A binder for this site on thymidylate kinase faced a mixed chemical problem: it had to cover exposed hydrophobic side chains on helices and loops while accommodating the acids, arginines and histidines among them. All the complexes described here were models, and every binding outcome was predicted from them rather than measured.

The target sequence was: MTASPAPALTRYRTLIVEGHEGHGRTRLVAELAHLGFAVRRLPSALHHLDPALPCRELLAGPGRLAVDGNLIAELVHGPLRRGRSRVTWIQALDLADAVAERDGAMLHLTTSEVTEAATAYARVFRTLAQHVPVLTLDVGEPGGPIRAPGARSHQLRGEPRQLTIG

The starting design, a 73-residue minibinder, was: MAEEKYIKSFKRSVFKAFRRITERYGRSEEAREFLEDLLRQAIRAADRDNKPEVRELLEQISEYLDKYLEEEQ

Structure prediction before any mutation:
Amino acid sequence: MTASPAPALTRYRTLIVEGHEGHGRTRLVAELAHLGFAVRRLPSALHHLDPALPCRELLAGPGRLAVDGNLIAELVHGPLRRGRSRVTWIQALDLADAVAERDGAMLHLTTSEVTEAATAYARVFRTLAQHVPVLTLDVGEPGGPIRAPGARSHQLRGEPRQLTIG
Amino acid sequence: MAEEKYIKSFKRSVFKAFRRITERYGRSEEAREFLEDLLRQAIRAADRDNKPEVRELLEQISEYLDKYLEEEQ
Repeated sequence: MTASPAPALTRYRTLIVEGHEGHGRTRLVAELAHLGFAVRRLPSALHHLDPALPCRELLAGPGRLAVDGNLIAELVHGPLRRGRSRVTWIQALDLADAVAERDGAMLHLTTSEVTEAATAYARVFRTLAQHVPVLTLDVGEPGGPIRAPGARSHQLRGEPRQLTIG
Repeated sequence: MAEEKYIKSFKRSVFKAFRRITERYGRSEEAREFLEDLLRQAIRAADRDNKPEVRELLEQISEYLDKYLEEEQ
């Protein structure tokens, strides 16, 4: 039995859950709720000036927050499905800064499957990791354990980046 | 109506993103003036409630900033 990474996530006051959809994501979100995070889902409608503002307003509230997000998903899937994203990099970076300011992280949920979306998520989160901790979690097989990626041989200090949770 | 808070949030986000670029890549008065002009146009379009024009200007600003973000790599 492999230990779940979810208890280690309690060090963060705020978590934005993004990436792969499926049973592993649903289970992670349920575990976060069990660990005391107030879980919120963002409205599906995206405001044309600043689709990230409702999320940033939630972030301004008290307590431990986990957002089951849809904003980074639009940045990835909008171009693939519609030829454009309704969420801009200006708003994605502003969201990342707001999350980092509240001692938070973004969770990048992955599987071993290689798709256009998975490749785009990896590129997007590589950029976001320059502004906010990005924790990459393999949510693999249905019902299986959620795993942190393997440890890096090189560790960075200072500004939050993608960190290995193991 | 809550449109005013979205306009203020948009203005803050653009200024913050531009400051980050200038701090990282040095001072470029032409780039700064270009983005400030686009921002002024977007604010005027928003004051006229011209949502298609606002969206187009946001896309231009984002495209410009994405160029600098890609060069960051």

The binder met the target through its first and third helices. Each variant carried one or more swaps in the binder and was compared with the parent sequence, the best design up to that point.

Swapping Arg55 to Phe reduced predicted binding. This third-helix arginine had packed against target Arg84 despite their like charges. Phenylalanine removed that repulsion, yet the complex could not be modeled reliably, and the old contacts did not explain why.

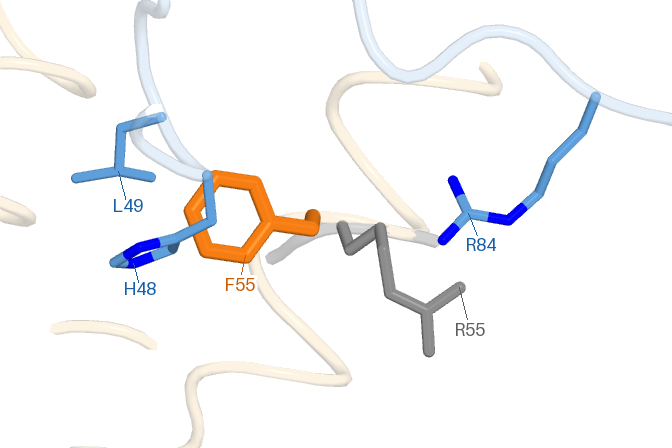
Arg55 to Phe, overlaid on the parent pose near target Arg84, with the old side chain gray, the new one orange and target residues blue. Throughout, dashed lines are the polar contacts of just the one model drawn; a bond that most other predictions lack is treated as absent in the text.

Lys16 to Arg, in the first helix, was predicted to improve binding. Lysine had formed salt bridges with target Asp94 and Asp97; arginine kept only the first and approached target Arg56. Binder Arg20 gained a bridge to Asp94, while binder Glu3 lost its hydrogen bond to target His48. Better pairing around Asp94 may have outweighed the costs. This variant became the parent sequence.

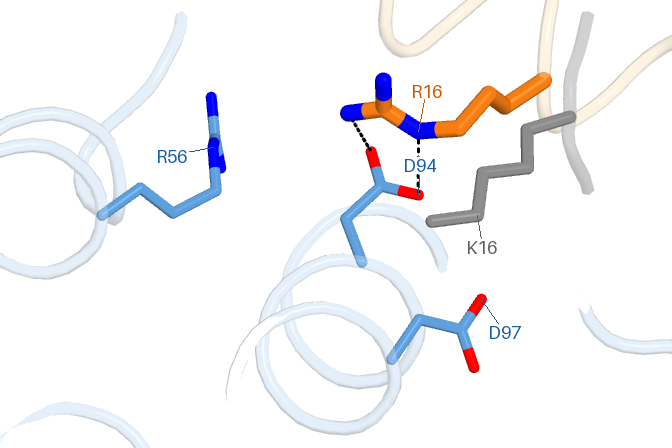
Lys16 to Arg beside target Arg56, Asp94 and Asp97.

Together, Glu3 to Leu, Arg19 to His and Arg20 to Met scored far below the parent, with no dependable pose. Glu3 had hydrogen-bonded to target His47, and Arg20 had bridged target Asp94 and Asp97 while touching Leu93; Arg19 had no regular partner. Hydrophobic replacements could not supply those polar bonds, though no single swap could be blamed.

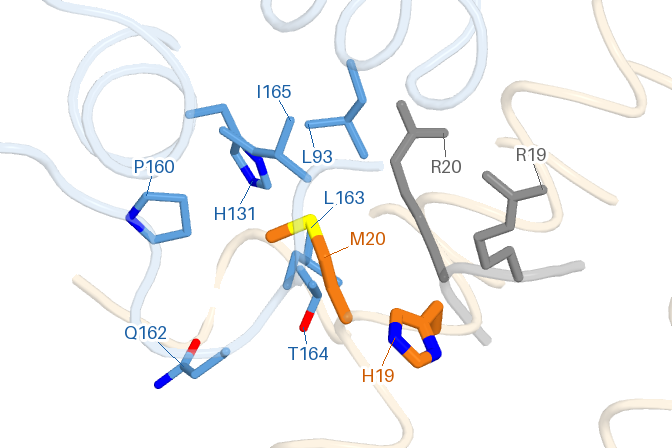
Arg20 to Met and Arg19 to His, overlaid on the parent pose near target Leu93 and His131.

With Ser62 to His, the binder was predicted to bind much more tightly. The third-helix serine had touched only target Thr88. Histidine kept that contact, packed against target Trp89 and hydrogen-bonded to its backbone, while binder Arg16 gained packing with target Asp94. The ring probably helped by offering both a flat surface and a polar nitrogen. His62 joined the parent sequence.

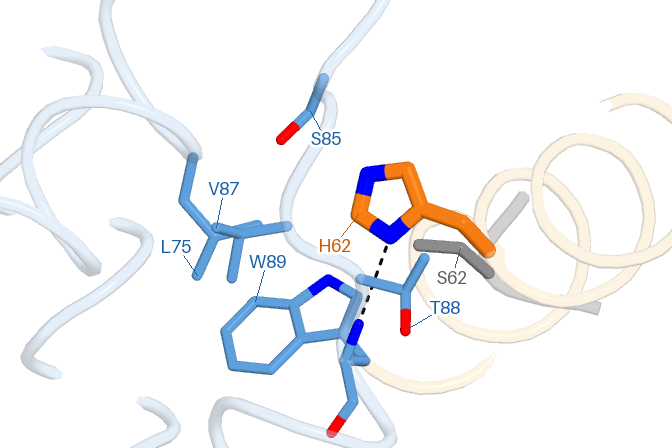
Ser62 to His beside target Thr88 and Trp89.

A variant combining Tyr6 to Gln, Phe10 to Tyr and Ala42 to Thr was strongly disfavored by the calculation, and its placement was uncertain. In the first helix, Tyr6 had covered target His47, Asp50 and Leu53, and Phe10 had rested on target Leu49. Ala42, in the second helix, had no steady contact. Disturbing both aromatic residues plausibly weakened the packing.

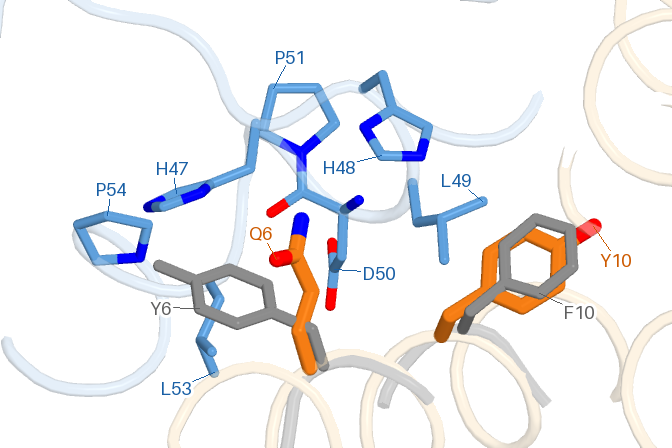
Tyr6 to Gln and Phe10 to Tyr near target His47, Leu49, Asp50 and Leu53.

Phe10 to Tyr alone greatly reduced predicted binding. Where phenylalanine had packed against target Leu49, tyrosine only grazed Leu49, Asp50 and Gln91. Binder Lys51 lost contact with target His48, although binder Arg20 gained packing with target Asp97. The added hydroxyl apparently kept the ring from seating properly.

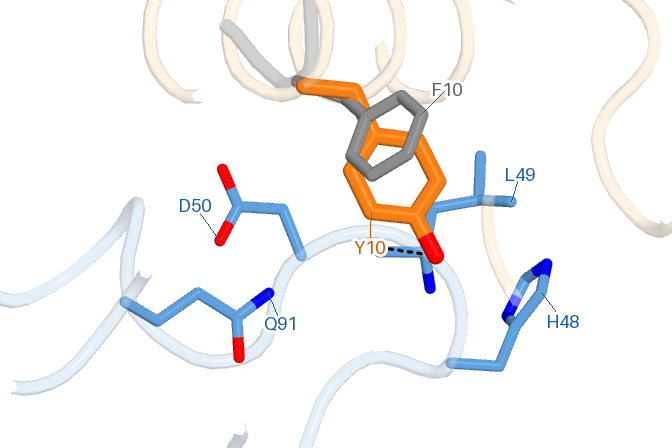
Phe10 to Tyr among target His48, Leu49, Asp50 and Gln91.

Replacing Ala2 with Ile was predicted to impair binding severely, and no clear pose emerged. Ala2 lay in the binder's opening loop without a steady target partner, so the contacts offered no explanation.

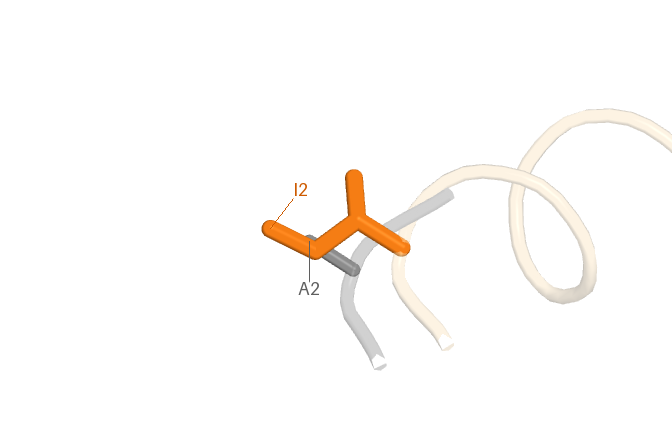
Ala2 to Ile, with no target residue close enough to draw.

The Arg24 to Lys variant scored far below the parent. Arg24, late in the first helix, had lain against target His131, whereas the lysine variant had no reliable placement. Charge was preserved, suggesting that arginine's reach or flat guanidinium group mattered.

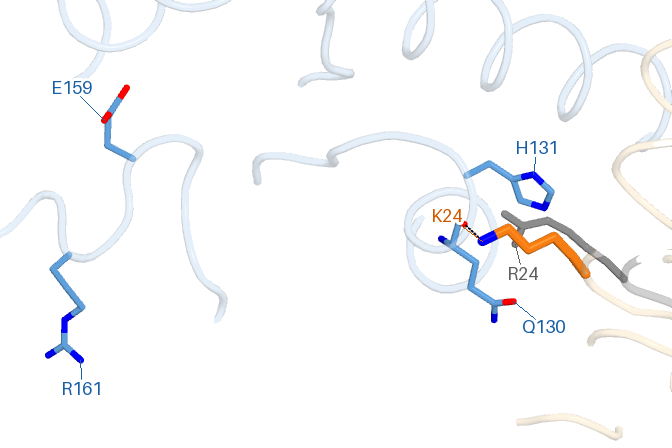
Arg24 to Lys near target Gln130 and His131.

Combining Phe10 to Tyr, Arg20 to Gln and Arg55 to Lys sharply reduced predicted binding and left the pose unresolved. Neutral glutamine could not reproduce Arg20's salt bridges to target Asp94 and Asp97, and lysine retained the positive charge that had faced target Arg84. Because Tyr10 was already costly alone, the other swaps could not be judged separately.

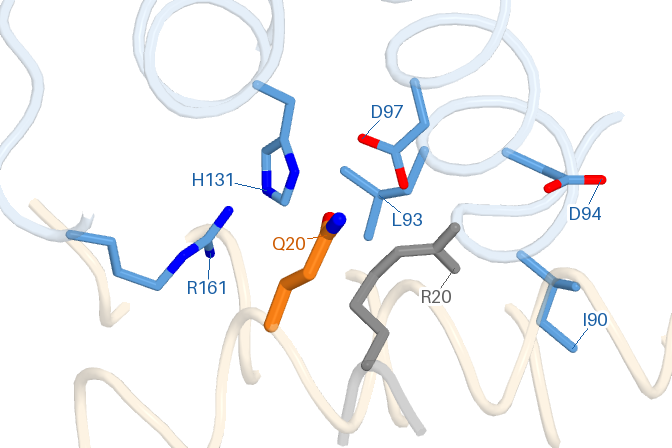
Arg20 to Gln, overlaid on the parent pose near target Leu93, Asp94 and Asp97.

The calculation strongly disfavored Phe10 to Tyr, Arg24 to Lys and Arg55 to Glu together, and gave no trustworthy complex. The first two altered residues that had packed against target Leu49 and His131, and each had been damaging alone. Any effect of an acid facing target Arg84 was therefore obscured.

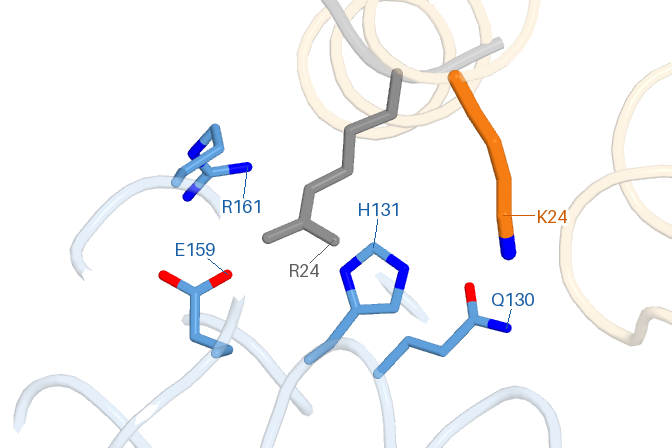
Arg24 to Lys, overlaid on the parent pose near target Gln130 and His131.

Changing Lys51 to Met gave a variant predicted to bind more weakly. This third-helix lysine had packed against target His48; methionine settled against Leu49 instead, and binder Arg55 no longer approached target Arg84. The new hydrophobic contact seemingly did not compensate for leaving His48.

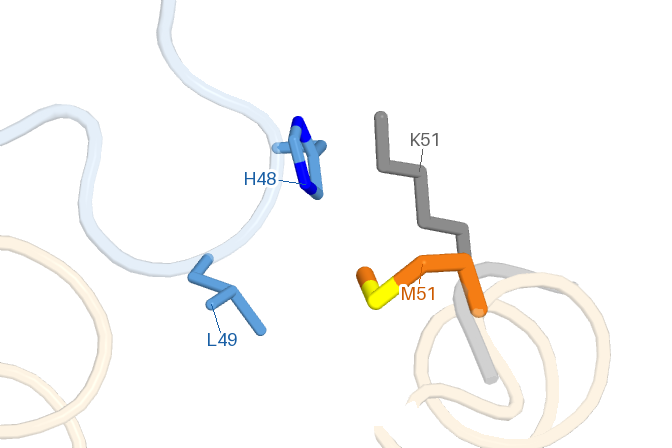
Lys51 to Met beside target His48 and Leu49.

Ser9 to Asn lowered predicted binding greatly, leaving the binder's position uncertain. The first-helix serine had hydrogen-bonded to target Asp50 and touched Leu53. Asparagine can also donate hydrogen bonds, but was perhaps too large for this spot.

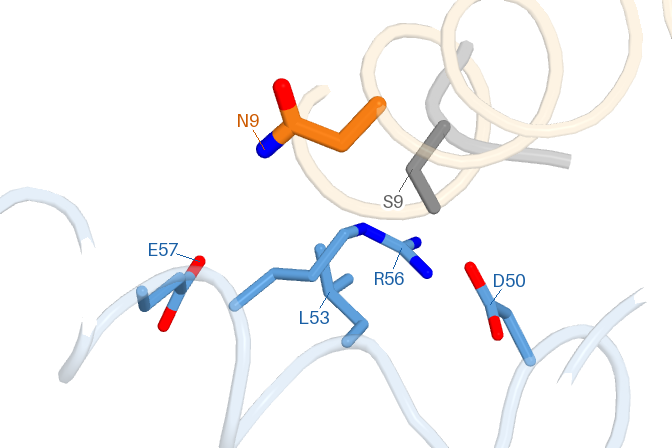
Ser9 to Asn near target Asp50, Leu53 and Arg56.

After Glu3 to Ser, predicted binding was reduced. Glutamate had hydrogen-bonded to target His47, but serine, probably too short to reach, found no lasting partner. Binder Arg16 also lost its packing with target Asp94.

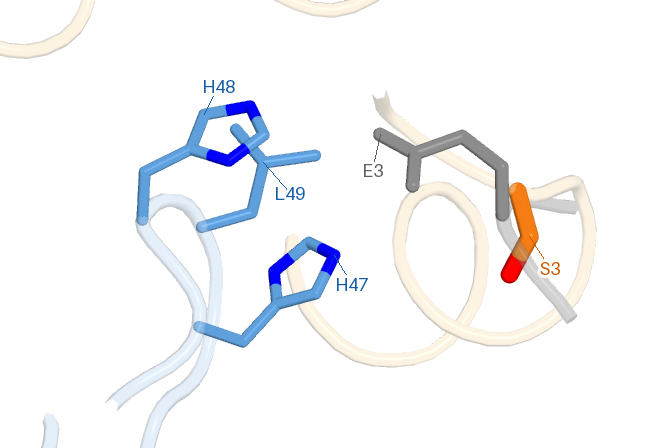
Glu3 to Ser near target His47, His48 and Leu49.

Ala17 to His scored far below the parent. In the first helix, alanine had touched target Ile90; histidine instead met Leu93 and Asp94, and the binder shifted. Glu3 and Tyr6 lost target His47, and Tyr6 also lost Leu53. New contacts, including a salt bridge from binder Arg16 to target Glu101, did not compensate. The ring was probably too bulky for the original arrangement.

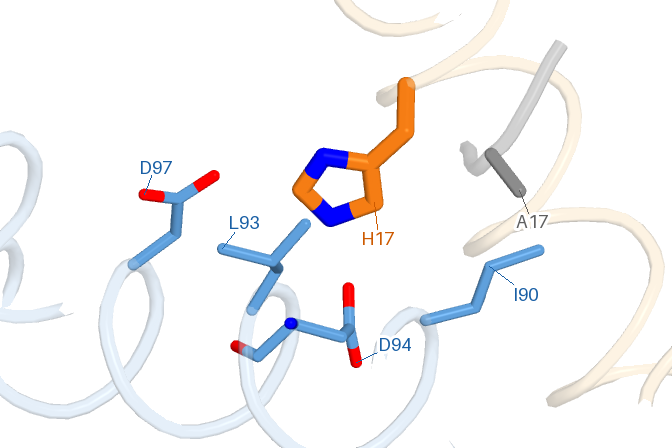
Ala17 to His beside target Ile90, Leu93 and Asp94.

Glu3 to Met was predicted to impair binding badly, with no convincing pose. Methionine had the length to approach target His47 but lacked glutamate's carboxylate. Taken with the serine result, this suggested that the position needed both reach and a good hydrogen-bond acceptor.

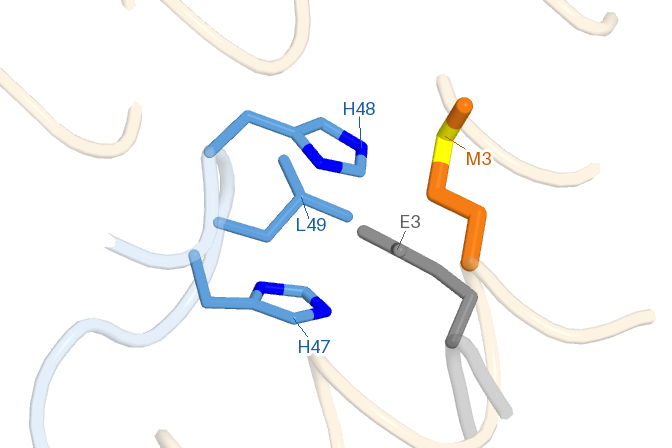
Glu3 to Met near target His47, His48 and Leu49.

Exchanging Arg24 for Leu was strongly disfavored, and the complex was poorly defined. Hydrophobic leucine, like charged lysine, did not stand in for the arginine on target His131, again pointing to the guanidinium group's shape or reach.

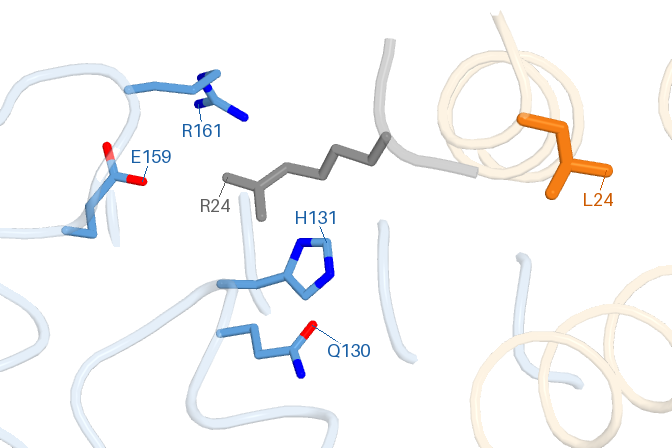
Arg24 to Leu, overlaid on the parent pose near target Gln130 and His131.

With Val14 to Ala, Ala17 to Val and Arg55 to Glu, predicted binding was improved. Ala14 touched target Ile90, where Val14 had made no steady contact in the parent. Val17 kept alanine's contact with Ile90 and added target Leu93 and Asp94. Glu55 replaced the like-charge encounter with target Arg84 by a salt bridge. Binder Phe10 also gained target Asp50 and Ile90, and binder Ser13 hydrogen-bonded to target Arg56, while binder Arg16 and Arg20 lost some packing. Snugger fit and complementary charge may both have helped, but no swap was tested alone. All three were kept.

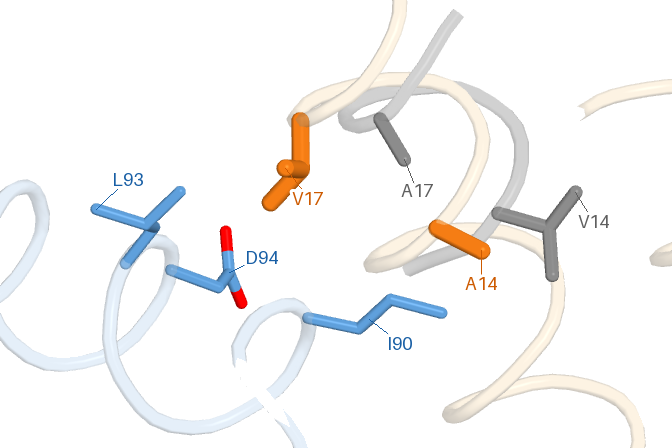
Ala17 to Val and Val14 to Ala beside target Ile90, Leu93 and Asp94.

That variant was the best overall, scoring far above the start with a confidently modeled interface. It carried Ala14, Arg16, Val17, Glu55 and His62.

Its sequence was: MAEEKYIKSFKRSAFRVFRRITERYGRSEEAREFLEDLLRQAIRAADRDNKPEVEELLEQIHEYLDKYLEEEQ

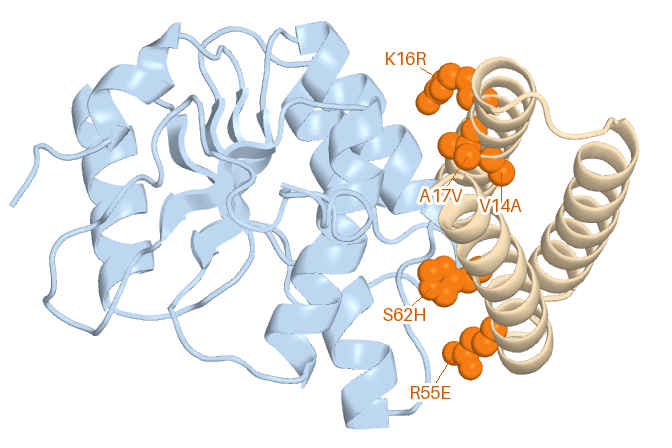
The final complex, with the target pale blue, the binder pale orange and side chains differing from the start as orange spheres.

The predictions favored a hydrophobic center on the binder: Phe10 against target Leu49 and Ile90, Tyr6 over target Leu53, and compact Ala14 and Val17 against target Ile90. Around it, they favored specific polar side chains: Glu3 reaching target His47, small Ser9 at Asp50, Arg16 and Arg20 facing Asp94 and Asp97, Arg24 on His131, Lys51 on His48, and His62 at Thr88 and Trp89. Glu55 suited target Arg84, although its support, like that for Ala14 and Val17, came only from a combination. The calculations argued against a hydroxyl on the binder's ring at position 10, a larger residue at 9, a bulky ring at 17, and hydrophobic replacements at 3, 24, 51 or 55.